# Side-chain swaps in a minibinder against a BFN domain-containing protein

The binder covers a surface built from strands, loops and short helices, including a segment near the target's C-terminus. Aromatic, aliphatic and proline residues make up much of this area, with polar and charged side chains among them. The target is a BFN domain-containing protein from unclassified Candidatus Omnitrophota, and the sequence may represent only one of its domains.

Target sequence: MKLTKIYSLIFIPPLAQYVVTLEEADGSRLIPIWIGISEGASIAMVLEGEKFKRPLTHDLTVNLIKALGGSLEKIIISDLKENAYYATLILKQGERSLEIDSRPSDAIALAVRTGAPIFVEEKVLALCPVINKPISEDEVKNFEKEIENLRPEDFFKKLDESPPQEGLE

Starting binder: NKLTIRKLEELRSAVLEEIEIKMDEIMEEGISEGEEEKIKFRLTKLSLAELFFDWMLKRVKKREQ

Predicted starting complex, target first:
């Protein structure tokens, strides 16, 4: 599995959805995940530093974990099946390790509140529509040469000609 | 290298403008489910492109320092 971090969170008002994008901490892959408005807003509040006077559901969940003597060790985006992402919470309670199924949106909302690391399984990375960033300095230079004469209209034309893989979107 | 940064900023800015256009389109009354899905798909691609150009800008600017 690969360590990731939140690269961006974008709200799409007409669809009432957020897109959270995870970035490989040491790699070139970006993983976009469509999430619901409530869960996305919960993540956005933490990233923007907003506080409520009363705990939100995700804050309550963190408090319950702590009250039971547990901690969130990590989350894992563990599977992609039938266009749905799955996540697993890894909790530690003393010497015990507990695995709990979760939506990726809830798992991420808990991770940003606790500082728990966010991992993605390799099988998910292999199945999802990811962008490979240039990894090496040579690859960066080659891409720089490619874009020197690239107009926005040429870019959009290429973007429209590259449909996603069936069954992933 | 200044030309590269300018080109990347141009491409990123164009992507951001297209995102705004598509968000306006998806809010139009009478949009069909099929049209909504196409716009949603294009917004996903545009968002990834914006992130890629932003990543490239940060990398190129860091190299220039």

All structures and binding effects described here come from computation, not experiment. The binder has 65 residues and two helices, and at the outset the model cannot place it reliably on the target. Each design is made from, and compared with, the best one so far, called the working design.

## 1. I26W/M27Y/F52W

Swapping in three aromatics, two in helix 1 and one in helix 2, leaves computed binding about level. The binder's placement is uncertain both before and after, so no contacts can be assigned to the new rings. The starting sequence remains the working design.

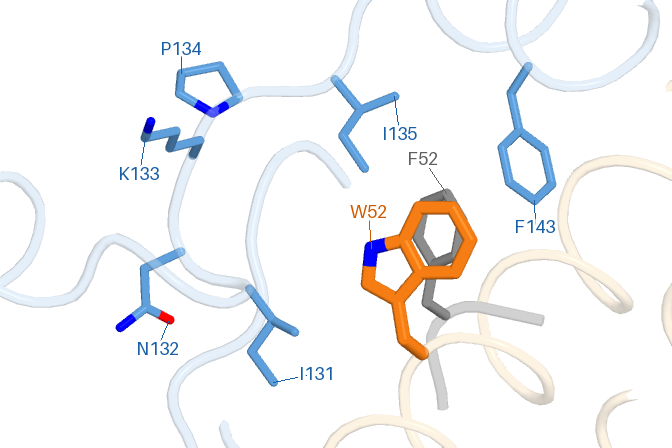
F52W near target Pro134, Ile135 and Phe143, with the old side chain in gray, the new one in orange and target residues in blue. Only one of the repeated predictions is pictured each time, with dashes for its possible hydrogen bonds; a bond that most other predictions lack is treated as absent in the text.

## 2. F53N

F53N, in helix 2, is predicted to be neutral and is not kept. A small polar amide replaces a hydrophobic ring, but with neither version docked convincingly, the result says little about what this position needs.

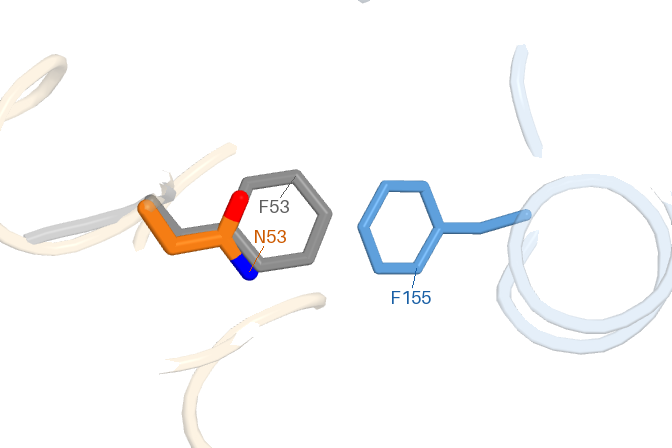
F53N near target Phe155, with the old binder laid onto the new pose.

## 3. L11F

With L11F in helix 1, computed binding goes up. Leu11 had no dependable placement, whereas Phe11 sits against target Leu150, Arg151, Pro152 and Phe155 in a defined pose. A broad, flat ring suits proline and aromatic neighbors, and it probably fills this patch well enough to anchor the helix. This becomes the working design.

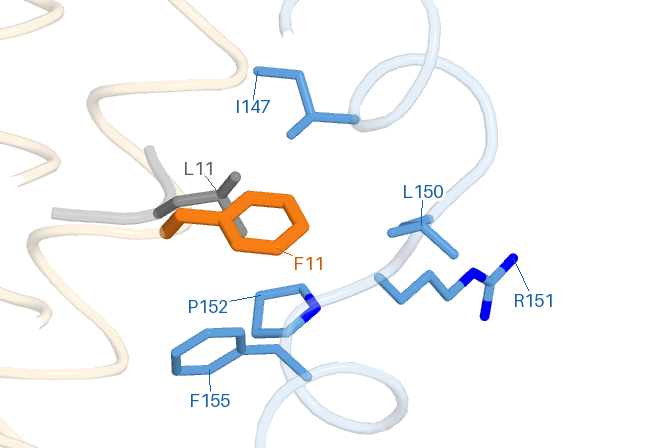
L11F with target Ile147, Leu150, Arg151, Pro152 and Phe155.

## 4. F41M

The helix 2 swap F41M is predicted to be tolerated, without a gain. Phe41 rests on target Pro129, while the flexible methionine reaches Pro164 and Gln165 instead. Binder Arg59 also picks up a hydrogen bond to the backbone of target Pro134. The two arrangements appear roughly equivalent, and Phe41 stays.

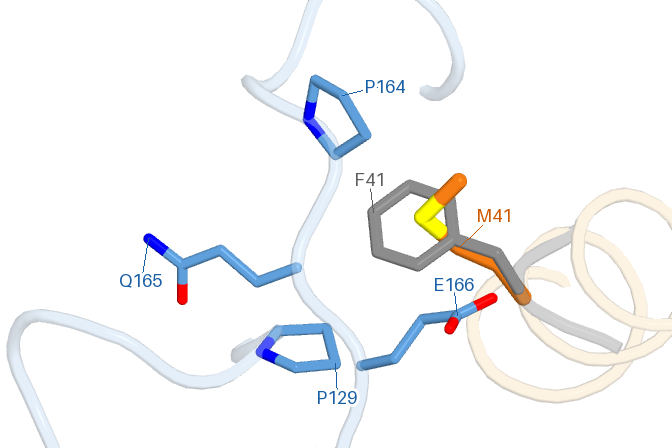
F41M with target Pro129, Pro164, Gln165 and Glu166.

## 5. L3K

L3K, at the start of helix 1, scores level with the working design. Leu3 lies against target Glu148, but lysine only grazes it, so the opposite charges yield no salt bridge. The hydrogen bond from binder Thr4 to Glu148 and the contact of binder Met56 with target Phe143 disappear at no evident cost. The swap is not adopted.

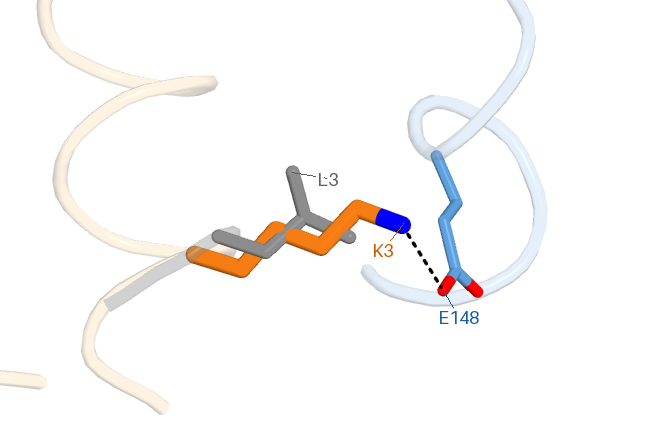
L3K beside target Glu148.

## 6. L8W/L43I/L48W

Together, L8W/L43I/L48W are predicted to be damaging, and the binder loses its defined position. In the working design, Leu8 in helix 1 contacts target Ile147. In helix 2, Leu43 meets target Trp34, and Leu48 nestles among Leu30, Pro32, Val130 and Ile131. Tryptophan may be too large for spaces that leucine already fills, although no single swap can be blamed. All three leucines are retained.

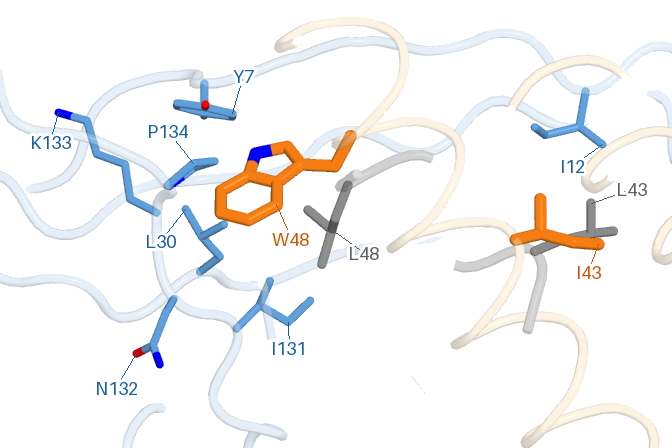
L48W and L43I with target Tyr7, Ile12, Leu30, Ile131 and Pro134.

## 7. L8K/A14P/E36L

The combination L8K/A14P/E36L scores below the working design and is discarded. No reliable pose remains. Beforehand, binder Leu8 touches target Ile147, Ala14 lies against Pro152 and Phe156, and Glu36 in helix 2 just brushes Leu15. Lysine brings a charge to a hydrophobic contact, and proline removes a backbone hydrogen-bond donor in the middle of helix 1. Either could explain the loss, but the three swaps are not separated.

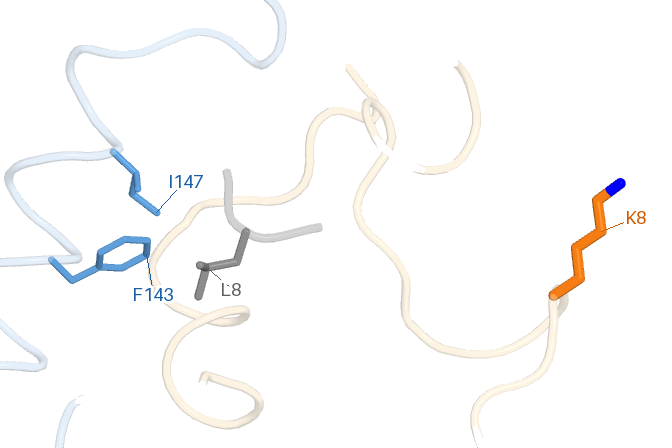
L8K near target Phe143 and Ile147, with the variant laid onto the earlier design's pose.

## 8. I26V

Computed binding holds steady with I26V in helix 1. Valine is one carbon smaller than isoleucine but still reaches target Leu15, which suggests that either branched side chain is sufficient here. Ile26 is kept.

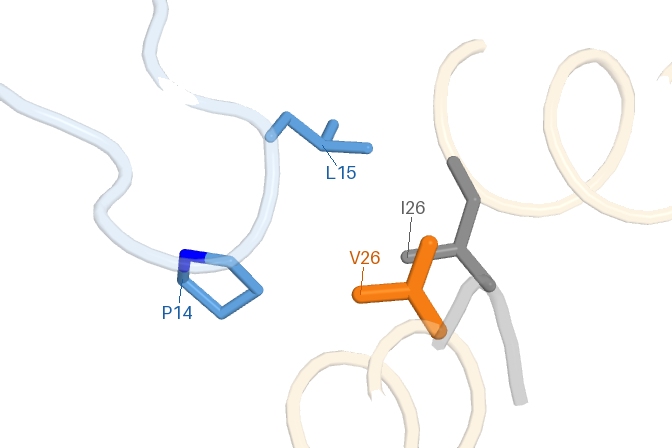
I26V with target Pro14 and Leu15.

## 9. E18D

Shortening an acidic side chain in helix 1 with E18D is predicted to be tolerated. Glu18 leans on target Phe156, which aspartate scarcely reaches. Elsewhere, binder Phe41, Thr44 and Lys45 gain contact with target Ile131, while Thr4, Met23 and Leu43 lose contact with Glu144, Ile12 and Trp34, respectively. These shifts may offset one another, and the working design is unchanged.

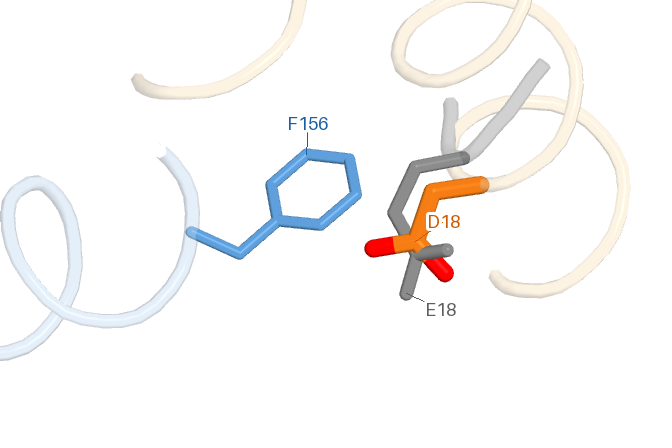
E18D beside target Phe156.

## 10. V60L

V60L, near the end of helix 2, makes little difference to computed binding. Both side chains only skim target Glu144, so the added carbon finds little to cover. Binder residues 41, 44 and 45 again meet target Ile131, while contacts with Ile12, Pro32 and Trp34 lapse. Val60 stays.

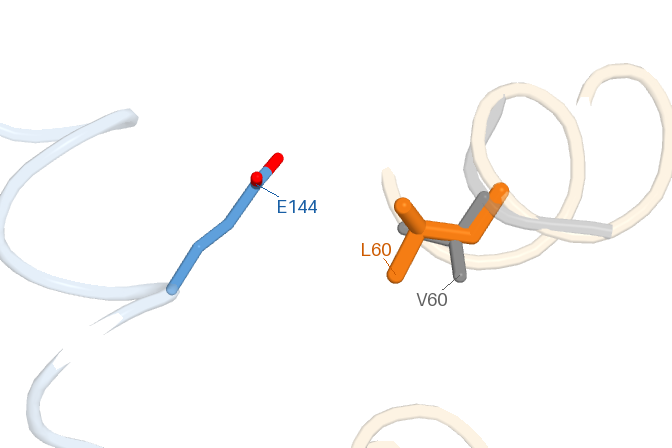
V60L near target Glu144, with the old binder laid onto the new pose.

## 11. T4L

T4L, in helix 1, is computed to be favorable and is carried forward. Thr4 touches target Glu144 and hydrogen-bonds to Glu148, and leucine keeps only the first of these contacts. Binder Phe41 and Thr44 gain target Ile131, and Thr44 also gains Val19, while Leu3, Met23 and Leu43 lose their contacts with Glu148, Ile12 and Trp34.

Similar shifts toward Ile131 bring no benefit in designs 9 and 10, so they are an incomplete explanation. Leucine may help by favoring a helix more than threonine does, or by covering the nonpolar stem of Glu144.

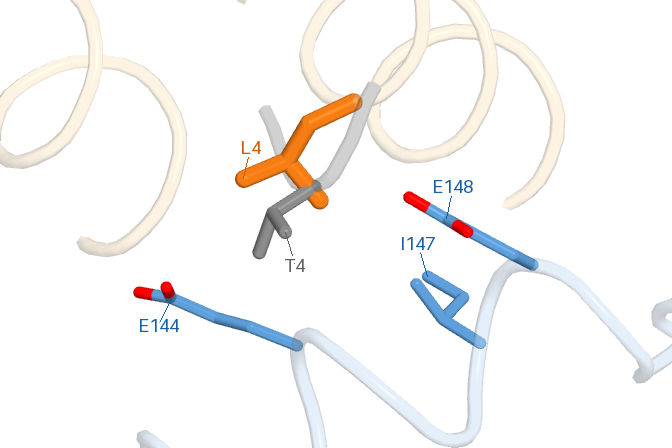
T4L with target Glu144, Ile147 and Glu148.

## 12. M23Y

Computed binding goes up sharply with M23Y in helix 1. Methionine contacts only target Pro14, whereas tyrosine spans both Pro13 and Pro14. Aromatic faces pair well with proline rings, so this probably provides a second anchor farther along the helix from Phe11. Binder Leu3 also regains target Glu148, and Leu48 reaches Pro134. Tyr23 joins the working design.

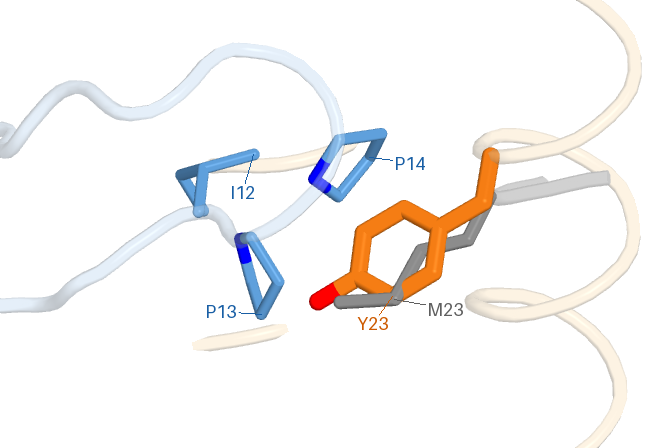
M23Y with target Ile12, Pro13 and Pro14.

## 13. K7Y

K7Y, also in helix 1, is computed to be unfavorable. Both residues lie along target Ile147 and Glu148, but only lysine hydrogen-bonds to the backbone of Leu150. The loss of that bond, and of a positive charge near an acidic residue, is a likely cause. Binder Leu3 also slips off Glu148. Lys7 is retained.

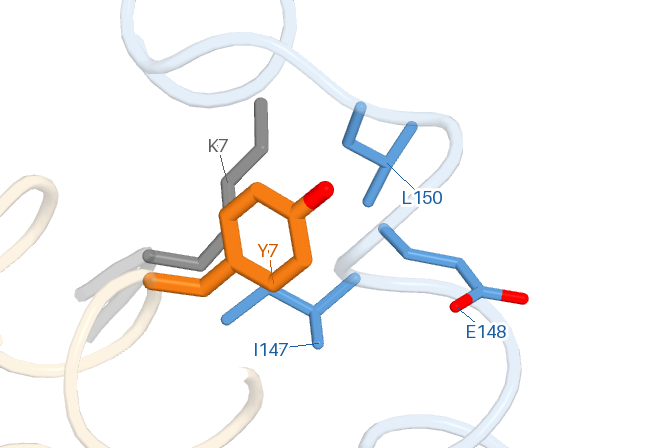
K7Y with target Ile147, Glu148 and Leu150.

## 14. I39V/E50K/W55R

The helix 2 swaps I39V/E50K/W55R are jointly predicted to be advantageous, and all three enter the working design. Positions 39 and 50 make no lasting contact with the target before or after. Trp55 rests on target Val140, while Arg55 hydrogen-bonds to both the backbone and the side chain of target Tyr7. Binder Tyr23 adds target Ile12 and Glu37 reaches Asn83, while Thr44, Leu46 and Leu48 give up Val19, Phe156 and Ile10, respectively.

The arginine's bonds are a plausible source of the gain, but it is not tested alone. The set also makes the binder more positive, which may suit the target's acidic C-terminal region.

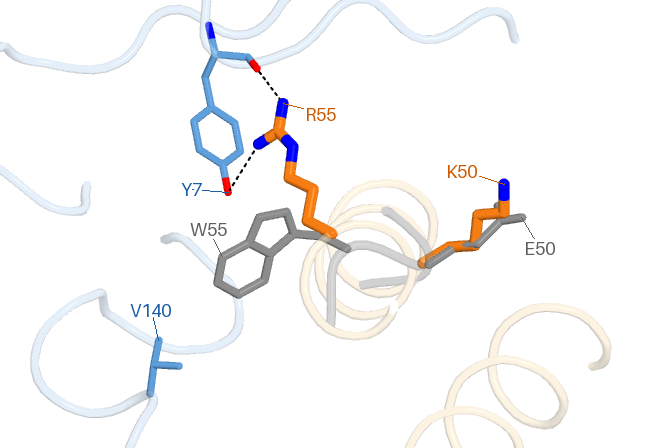
W55R and E50K with target Tyr7 and Val140.

## 15. E37T

With E37T in helix 2, computed binding goes down steeply. Glu37 reaches target Asn83, but the shorter, uncharged threonine holds no persistent contact. Binder Tyr23 loses target Ile12, while Leu43 gains it and Phe41 picks up Pro32 and Trp34. The lost contacts seem too few for so large a drop, and threonine may also disturb the local backbone or the seating of the helix. Glu37 stays.

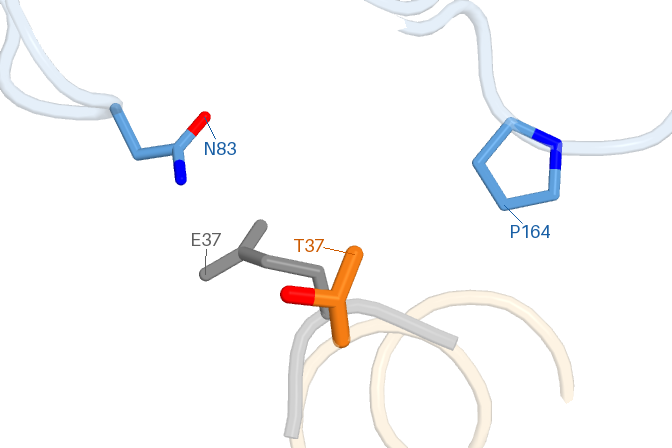
E37T with target Asn83 and Pro164.

## 16. L3K

Repeated on the current working design, L3K is again predicted to be tolerated. As before, lysine makes only glancing contact with target Glu148, where leucine sits more closely. A neutral result in two backgrounds suggests that this contact contributes little. Leu3 is left in place.

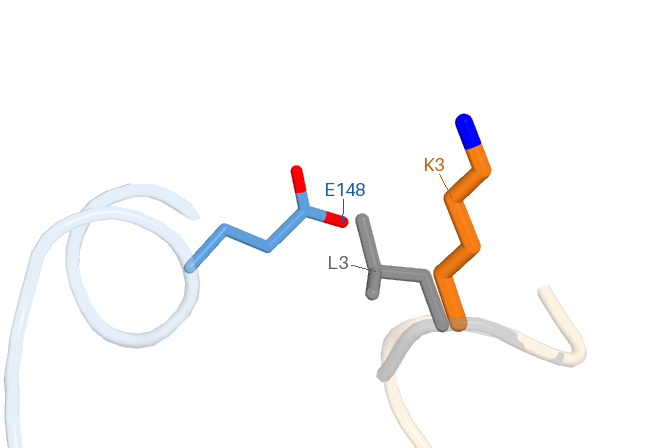
L3K next to target Glu148.

## 17. F41L

F41L, in helix 2, scores neither clearly above nor below the working design. Phenylalanine touches target Pro129 and Ile131, and leucine keeps only Ile131. Binder Lys45 also loses its hydrogen bond to the backbone of target Leu159. Together with design 4, this suggests that position 41 does not need a ring, although Phe41 is retained.

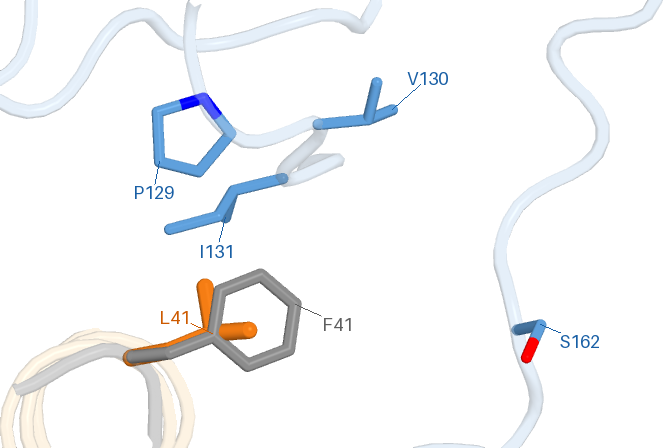
F41L with target Pro129, Val130, Ile131 and Ser162.

## 18. E10P

E10P, in helix 1, is predicted to be damaging and is dropped. Glu10 lies against target Pro152, which the new proline hardly contacts. Binder Lys7 trades its hydrogen bond to the Leu150 backbone for a salt bridge with Glu148. Binder Leu8 and Met56 gain target Phe143, but Phe52 loses it and Met56 leaves Glu144. Proline probably distorts the helix next to Phe11. As in design 13, the decline coincides with loss of the bond to Leu150.

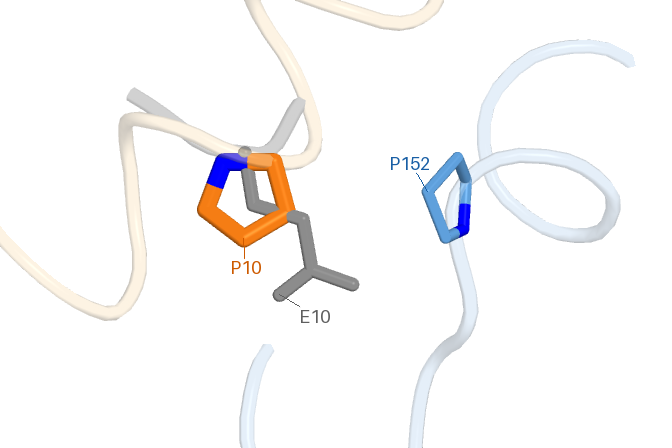
E10P beside target Pro152.

## The final design

Design 14 is the best overall, combining T4L/L11F/M23Y/I39V/E50K/W55R. Its computed binding is far above that of the starting sequence, and its interface is modelled with confidence.

Final binder: NKLLIRKLEEFRSAVLEEIEIKYDEIMEEGISEGEEEKVKFRLTKLSLAKLFFDRMLKRVKKREQ

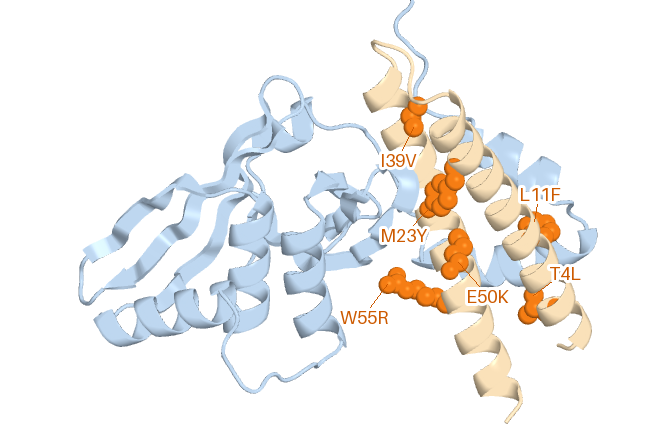
The whole final complex, with the target in pale blue, the binder in pale orange and side chains that differ from the start as orange spheres.

## What the target wants from a binder

The predictions favor two aromatic anchors on helix 1: Phe11 against target Ile147, Leu150, Arg151, Pro152 and Phe155, and Tyr23 across target Ile12, Pro13 and Pro14. They also favor leucine over threonine at binder position 4, lysine at 7 to reach the Leu150 backbone, and glutamate at 37 near target Asn83.

The modelled interface has further hydrophobic contacts from binder Leu8, Leu48, Phe52, Phe53 and Met56, with the two phenylalanines sharing target Phe143. Long basic side chains supply polar links: binder Lys40 to target Gln17, Arg42 to Asp160, Lys45 to Leu159 and Ser162, Arg55 to Tyr7, and Arg63 to Glu144. These roles rest on the model or on combined swaps, and are less certain than the two anchors.

Binder positions 3, 18, 26, 41 and 60 are predicted to tolerate the alternatives tried. The predictions argue against proline at 10, tyrosine at 7 and especially threonine at 37. On the weaker evidence of combined swaps, they also discourage proline at 14, bulk or charge at 8, and tryptophan at 48.